Interviewer: The target is the bacterial putative septation protein SpoVG, with this sequence: MEITKVEIRPMRNEGNLKAFCSVIFDDVFIVHSVKVIQGKEGLFVAMPSREVGKGEFRDIAHPIDNDFRLKLEKMVLERYHEEVKKSEEGEEILTEDITL

The starting minibinder is: SREEREFRLLKKFLNKVMREQFGMSAKGARNFVAEFKSADEIKEFLRKFVGGYPERYEEFLREQ

The two are predicted to dock like this:
Amino acid sequence: MEITKVEIRPMRNEGNLKAFCSVIFDDVFIVHSVKVIQGKEGLFVAMPSREVGKGEFRDIAHPIDNDFRLKLEKMVLERYHEEVKKSEEGEEILTEDITL
Amino acid sequence: SREEREFRLLKKFLNKVMREQFGMSAKGARNFVAEFKSADEIKEFLRKFVGGYPERYEEFLREQ
Repeated sequence: MEITKVEIRPMRNEGNLKAFCSVIFDDVFIVHSVKVIQGKEGLFVAMPSREVGKGEFRDIAHPIDNDFRLKLEKMVLERYHEEVKKSEEGEEILTEDITL
Repeated sequence: SREEREFRLLKKFLNKVMREQFGMSAKGARNFVAEFKSADEIKEFLRKFVGGYPERYEEFLREQ
């Protein structure tokens, strides 16, 4: 099973939710509602979940293989940083006083 | 105009999705929806990140 595309939509606000994410597997299957979250020990990837009790959540889609879980997290976070960097570069261009 | 009505309705739908599916506060959802400048931007977000579009939007319209 290959991760064939990772789409990232960064949030502009300062909350703990840093981005919405969608992941496409083998070009034929998509998982929505993946999120990039700012935790106390750094960024992590949250899989889509549902509330199953008061304050208790269970993932509705997730890797079951540990190596695949680490690969997915790495790929999502790398794409997140790339998208944030692109946004910062676009911001610098839009100010228009940087080069002249 | 028809385009203005479509944009207004898509903003209402997106607000509902952000509150109900993603658990945003009313203020958070309004701020997020305000980032979108056209119907096409909202449609692209819905296709890429939410799922069930356009079917869920069509159901929402029947309730309006």

Designer: All the structures and outcomes here are computed, so each verdict comes from a prediction of the interface and none from an experiment.

Interviewer: What does Phe49→Arg do in the binder's third helix?

Designer: It is predicted to bind far worse than the starting design. Phe49 lies against the target's Glu7, Ile8, Arg9, Phe20 and Cys21, and with arginine there the binder has no reliable placement. A flexible, charged side chain probably cannot replace the ring on this strand surface, especially beside the target's positive Arg9.

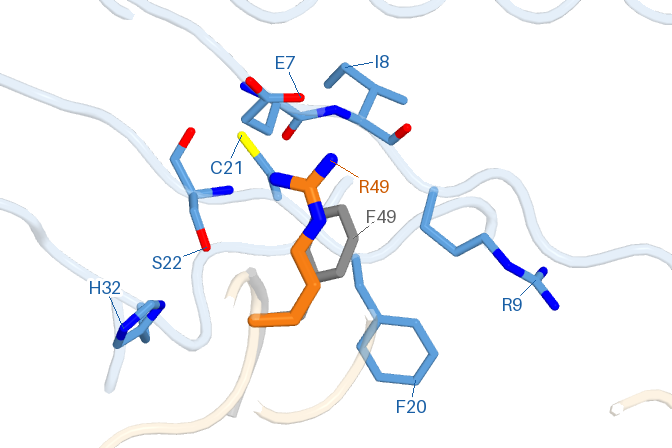
Phe49→Arg laid onto the earlier pose near the target's Glu7, Arg9 and Phe20, with the old side chain gray, the new one orange and target residues blue. Throughout, dashed lines are the polar contacts of just the one model drawn; a bond that most other predictions lack is treated as absent in the text.

Interviewer: And Phe32→Val, in the second helix?

Designer: That ranks better and becomes the working design. Valine keeps the phenylalanine's contacts with the target's Met11 and Phe20 but gives up Arg9. Meanwhile, the binder's Glu35 gains contact with the target's Met11 and hydrogen bonds involving the Arg12 backbone. The smaller side chain may let this helix settle closer to the target's loop.

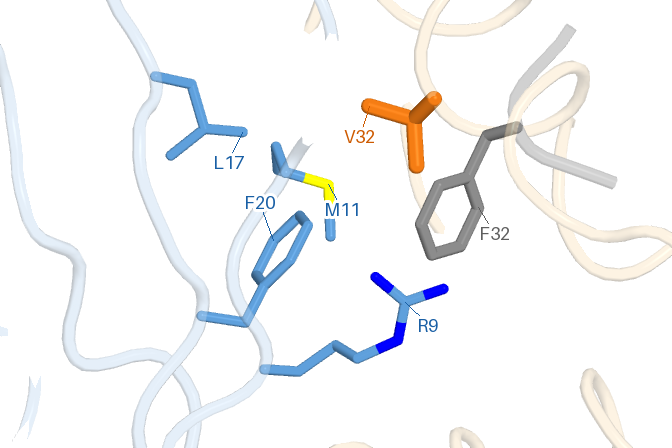
Phe32→Val with the target's Arg9, Met11, Leu17 and Phe20.

Interviewer: What happens with Phe49→Tyr?

Designer: The variant ranks worse than the working design. Tyrosine keeps most of the ring's contacts but loses the target's Ser22, and the binder's Glu35 loses a backbone hydrogen bond to Arg12. The added hydroxyl may be awkward to accommodate in a close-fitting site.

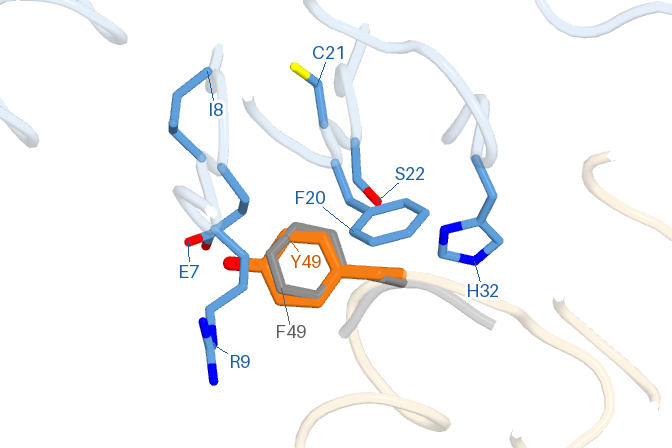
Phe49→Tyr among the target's Glu7, Arg9, Phe20, Cys21 and Ser22.

Interviewer: How about Phe49→Trp?

Designer: Predicted binding is far worse, and the complex has no dependable arrangement from which to read contacts. Taken with tyrosine, this suggests that being aromatic is not enough: the site seems to fit phenylalanine with little room to spare.

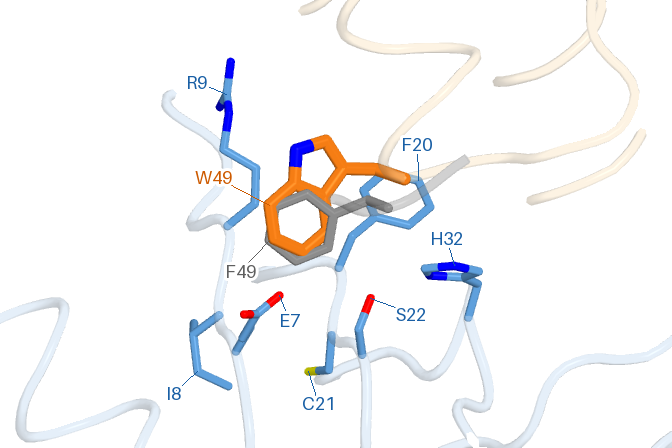
Phe49→Trp with the target's Glu7, Ile8, Arg9, Phe20 and Cys21.

Interviewer: Next door in the third helix, what about Lys48→Leu?

Designer: This one ranks far better and is carried forward. Both residues hydrogen-bond through their backbone to the target's Ser22 and His32, and the binder's Phe49 actually loses contact with Ser22, so the contacts don't explain the gain. The lysine's original salt bridge to the target's Glu7 is already absent in the design it is compared with. Leucine may simply support the helix better.

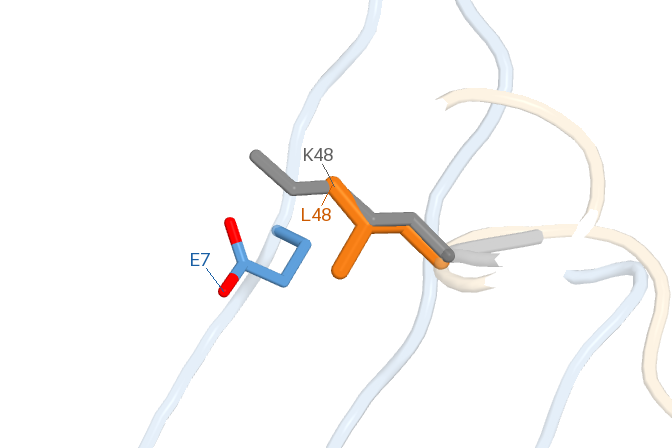
Lys48→Leu near the target's Glu7.

Interviewer: How does Met24→Leu/Gly28→Glu fare?

Designer: The pair is predicted to bind better, and both mutations join the working design. In the loop after the binder's first helix, Met24 touches the target's Phe20, whereas leucine rests against Leu17. Position 28, in the second helix, has no lasting target contact either way, though glutamate generally favors a helix more than glycine does. Either mutation could be responsible.

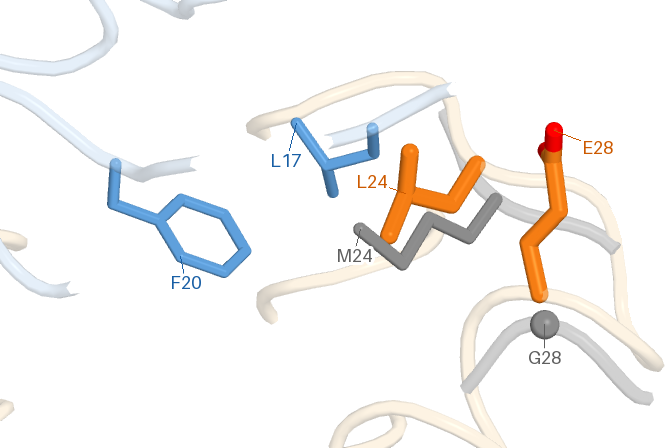
Met24→Leu/Gly28→Glu with the target's Leu17 and Phe20.

Interviewer: What comes of Gly51→Leu, in the loop after the third helix?

Designer: It ranks worse. Glycine only grazes the target's His32, while leucine sits firmly against it, and the binder's Leu48 and Phe49 pick up the target's Glu7 and Ser22, respectively. Those added contacts don't account for the loss. Perhaps the loop needs a backbone shape that glycine adopts more easily.

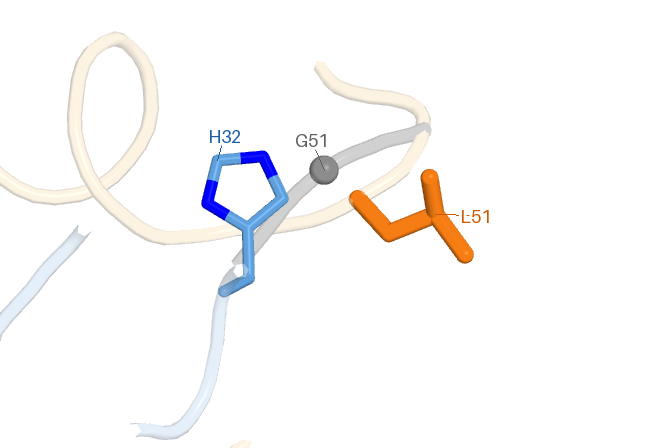
Gly51→Leu beside the target's His32.

Interviewer: What about Phe36→Asp/Glu41→Lys?

Designer: Together they are predicted to bind far worse. The binder's Phe36, in the loop before the third helix, lies against the target's Arg9, while Glu41, in that helix, forms a salt bridge to it. Aspartate makes its own salt bridge to Arg9, but lysine has no stable target contact. The binder's Glu35 also loses Met11 and its bonds to the Arg12 and Asn13 backbone. A relocated salt bridge apparently cannot replace the original arrangement, though the two mutations' effects can't be separated.

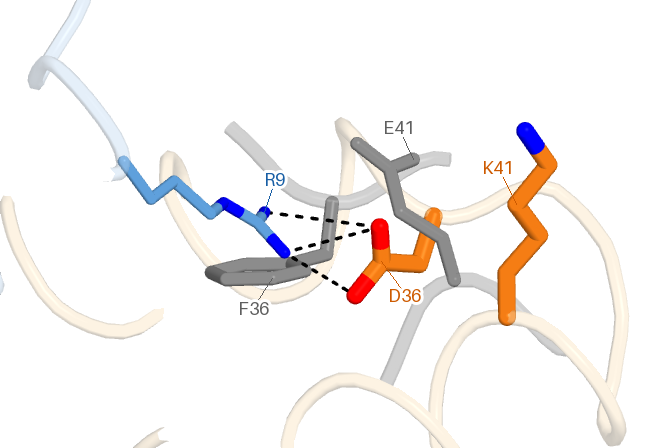
Phe36→Asp/Glu41→Lys around the target's Arg9.

Interviewer: And Phe45→Arg/Gly51→Pro?

Designer: That variant ranks far worse, with no trustworthy position for the binder. Phe45, in the third helix, normally covers the target's Arg9 and Phe20, and Gly51 brushes His32. Arginine would put a charge on that packing surface, and proline would restrict the loop. Either could be the problem.

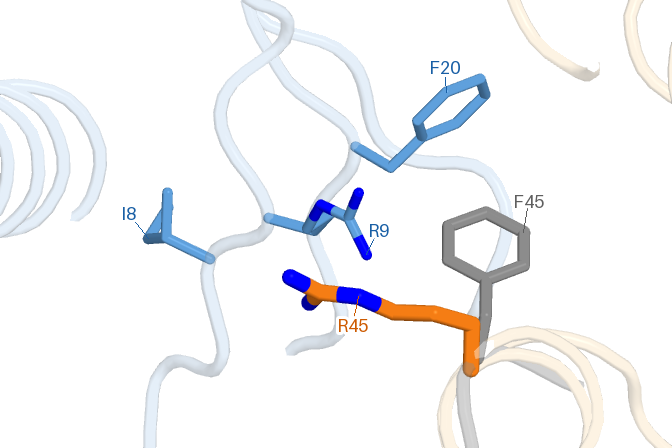
Phe45→Arg laid onto the earlier pose, with the target's Ile8, Arg9 and Phe20.

Interviewer: What does Phe36→Gly do by itself?

Designer: It is predicted to bind far worse. The ring's contact with the target's Arg9 disappears, leaving only a faint touch on Leu100. The binder's Glu41 loses its salt bridge to Arg9, while Glu35 forms one and gives up a hydrogen bond to Asn13. I infer that the ring helps hold Arg9 and the binder's nearby side chains in place.

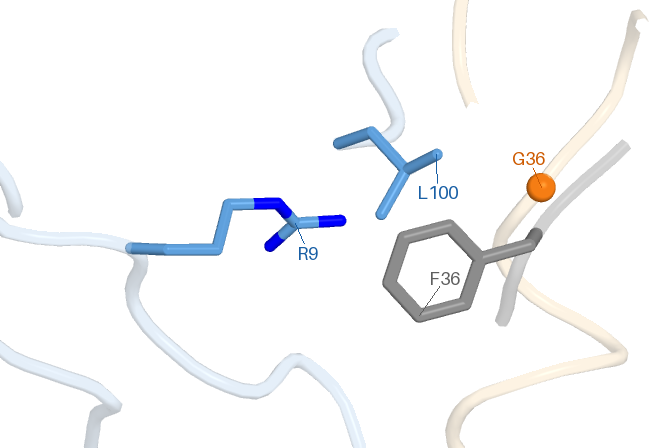
Phe36→Gly with the target's Arg9 and Leu100.

Interviewer: How does Glu35→Gln turn out, in the second helix?

Designer: It ranks about the same, so the working design keeps glutamate. Glutamine still lies along the target's Met11 and Arg12 and bonds to the Arg12 backbone, but it lacks glutamate's bonds to Asn13. The binder's Glu28 now bonds to Asn13, and Phe36 reaches Met11, which may compensate. The negative charge itself seems dispensable here.

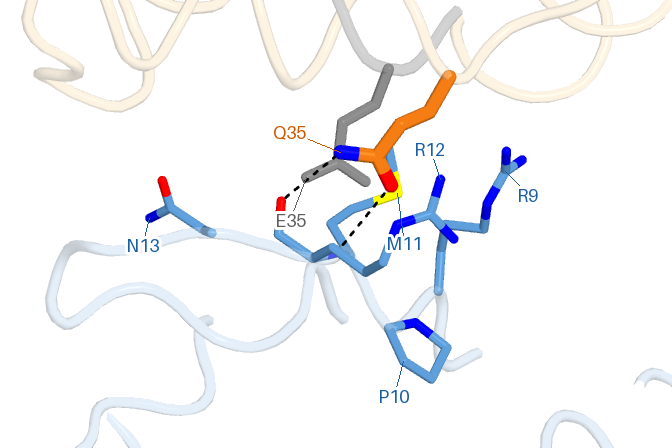
Glu35→Gln beside the target's Met11, Arg12 and Asn13.

Interviewer: What is the result of Phe36→Val/Glu41→Ala?

Designer: It ranks far worse. Neither new residue keeps a steady hold on the target, so Arg9 loses both the ring and the salt bridge. The binder's Val32 also loses the target's Phe20, and Glu35 loses Met11 and its bond to the Arg12 backbone. This fits a need for the ring at position 36, but Glu41's own share remains unknown.

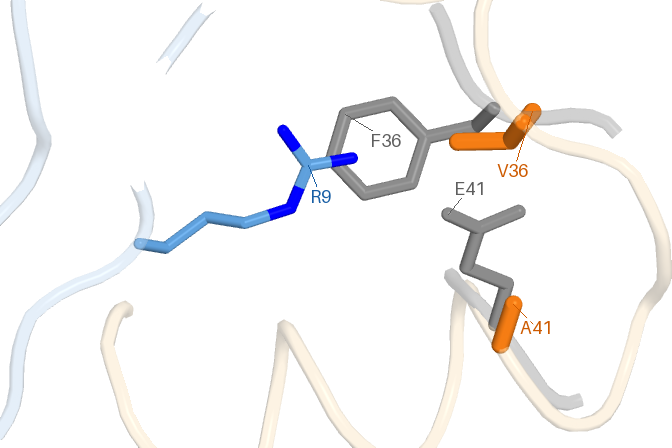
Phe36→Val/Glu41→Ala near the target's Arg9.

Interviewer: And the combination Gln21→Glu/Phe49→Arg?

Designer: Predicted binding is far worse, and no convincing complex emerges. Gln21, in the binder's first helix, normally hydrogen-bonds to the target's Ser33, while Phe49 sits on the strand surface around Phe20. Phe49→Arg alone has the same effect on the starting design, so this says little about glutamate at position 21.

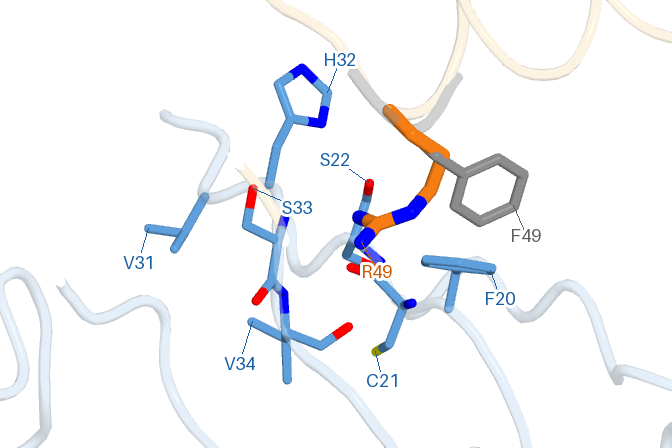
Phe49→Arg laid onto the earlier pose, with the target's Phe20, Cys21, Ser22, His32 and Ser33.

Interviewer: What happens with Leu24→Phe?

Designer: The variant ranks worse. Leucine touches the target's Leu17, and phenylalanine reaches both Leu17 and Phe20, but the binder's Val32 loses Met11. The larger ring may nudge the second helix out of its preferred position.

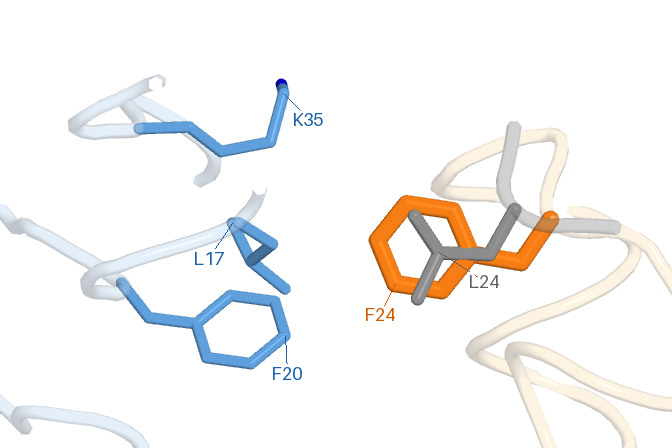
Leu24→Phe with the target's Leu17, Phe20 and Lys35.

Interviewer: How about Phe22→Thr, in the first helix?

Designer: It is predicted to bind far worse. Phe22 presses against the target's Phe20 and Ser33, whereas threonine only skims those residues, Lys35 and Ser49. The binder's Gln21 loses its bond to Ser33, Val32 loses Met11, and Glu35 replaces Glu41 as Arg9's salt-bridge partner. A new backbone bond between the binder's Phe49 and the target's Ser33 does not make up for this. A small polar residue probably leaves the hydrophobic patch underfilled and lets the interface shift.

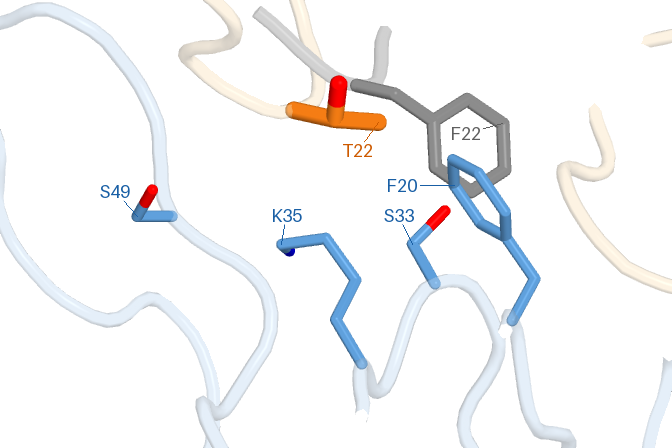
Phe22→Thr with the target's Phe20, Ser33, Lys35 and Ser49.

Interviewer: What does Glu35→Leu give?

Designer: A variant that ranks far worse. Leucine still lies against the target's Met11 and Arg12, but its side chain cannot make glutamate's hydrogen bonds to Arg12 and Asn13. Since glutamine is tolerated, the likely requirement is a group that accepts a hydrogen bond from the loop's backbone.

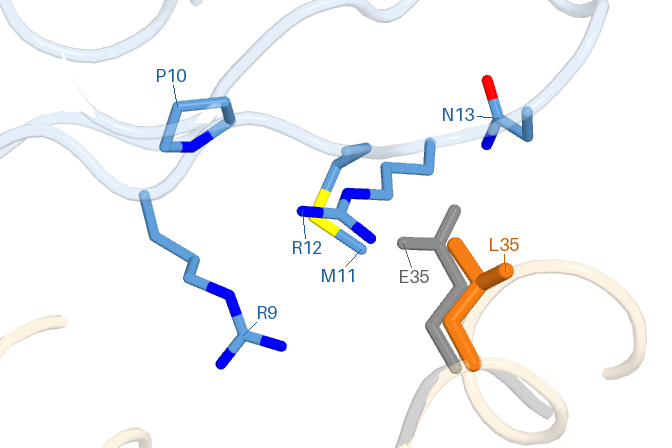
Glu35→Leu beside the target's Met11, Arg12 and Asn13.

Interviewer: And Glu35→Arg?

Designer: This is also predicted to bind far worse. Arginine touches the target's Arg12 but brings a like charge close to it, and both the Met11 contact and the hydrogen bonds are gone. Repulsion probably adds to the cost of losing the acceptor.

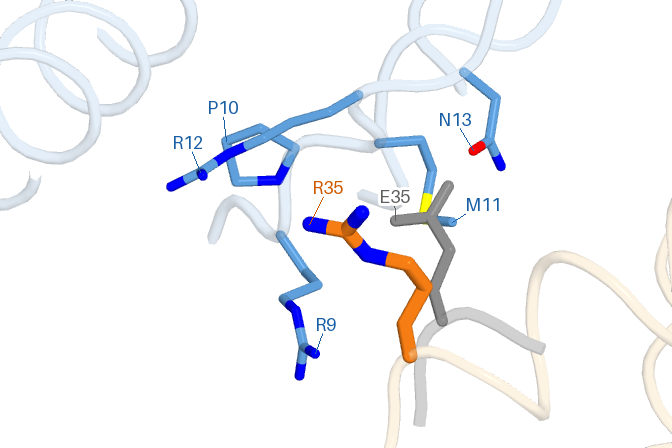
Glu35→Arg with the target's Arg9, Met11, Arg12 and Asn13.

Interviewer: What about Arg2→Glu/Val32→Phe?

Designer: The pair ranks far worse. Position 2, in the first helix, has no persistent target contact before or after. Phenylalanine at 32 adds the target's Arg9 to Met11 and Phe20. The binder's Glu35 gains a salt bridge to Arg9 and Leu48 reaches Glu7, but Glu35 loses Met11 and its bond to the Arg12 backbone, and Leu24 loses Leu17. This largely reverses the changes seen with Phe32→Val, so the ring is the likelier cause, although Arg2→Glu may contribute.

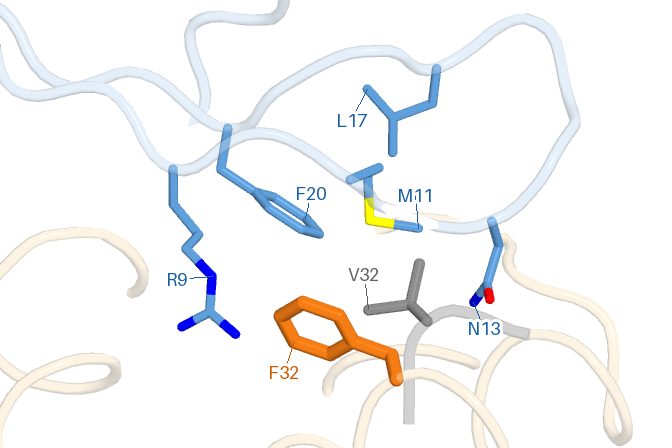
Val32→Phe with the target's Arg9, Met11, Asn13, Leu17 and Phe20.

Interviewer: How does Asn31→Gln do, in the second helix?

Designer: Its ranking is essentially unchanged, and asparagine stays. Both amides make only glancing contact with the target's Asn13, so the extra length seems to matter little at this edge.

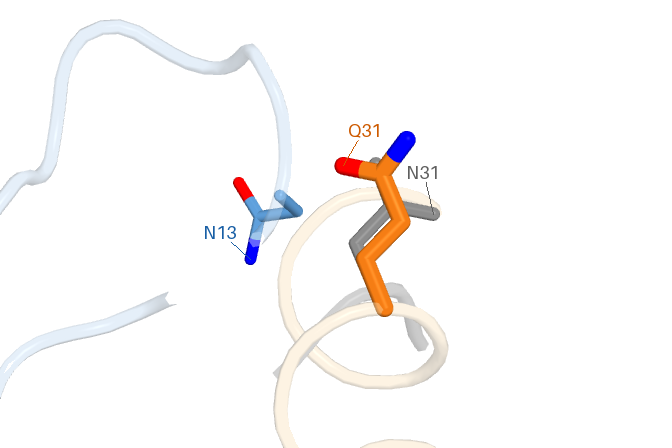
Asn31→Gln near the target's Asn13.

Interviewer: Which design comes out best overall?

Designer: The one carrying Met24→Leu/Gly28→Glu/Phe32→Val/Lys48→Leu. It is predicted to bind far better than the starting design, and its interface is modelled with confidence.

Its sequence is: SREEREFRLLKKFLNKVMREQFGLSAKEARNVVAEFKSADEIKEFLRLFVGGYPERYEEFLREQ

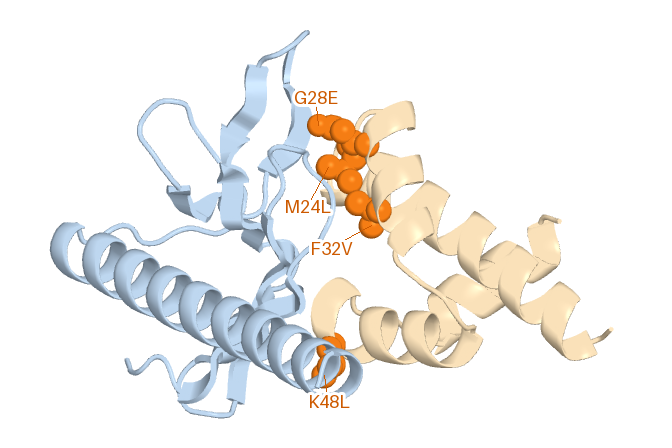
The whole final complex, with the target pale blue, the binder pale orange and side chains that differ from the start as orange spheres.

Interviewer: What does this target want from a binder?

Designer: The predictions favor a closely fitted hydrophobic cover over the target's Phe20 and the neighboring strand, supplied by the binder's Met18, Phe22, Val32, Phe45 and Phe49. Position 49 does best with phenylalanine, ahead of tyrosine and far ahead of tryptophan or arginine, and position 22 favors its ring over threonine. Nearby, moderate size is preferred: valine at 32 and leucine at 24 both outrank phenylalanine. Leucine is strongly favored over lysine at 48, for reasons the contacts leave open.

Around that core, the predictions favor rings against the target's Arg9, notably the binder's Phe36. The Glu41 salt bridge to Arg9 and the Gln21 hydrogen bond to Ser33 belong to the best design, though neither is tested alone. Position 35 needs a hydrogen-bond acceptor, glutamate or glutamine, for the backbone of the target's loop at Arg12.

The changes to avoid are stripping rings from positions 22 and 36, placing positive charge at 35 or 49, putting leucine at 35 or in place of Gly51, and adding bulk just to touch more of the target. Several variants gain contacts or new salt bridges and still rank worse.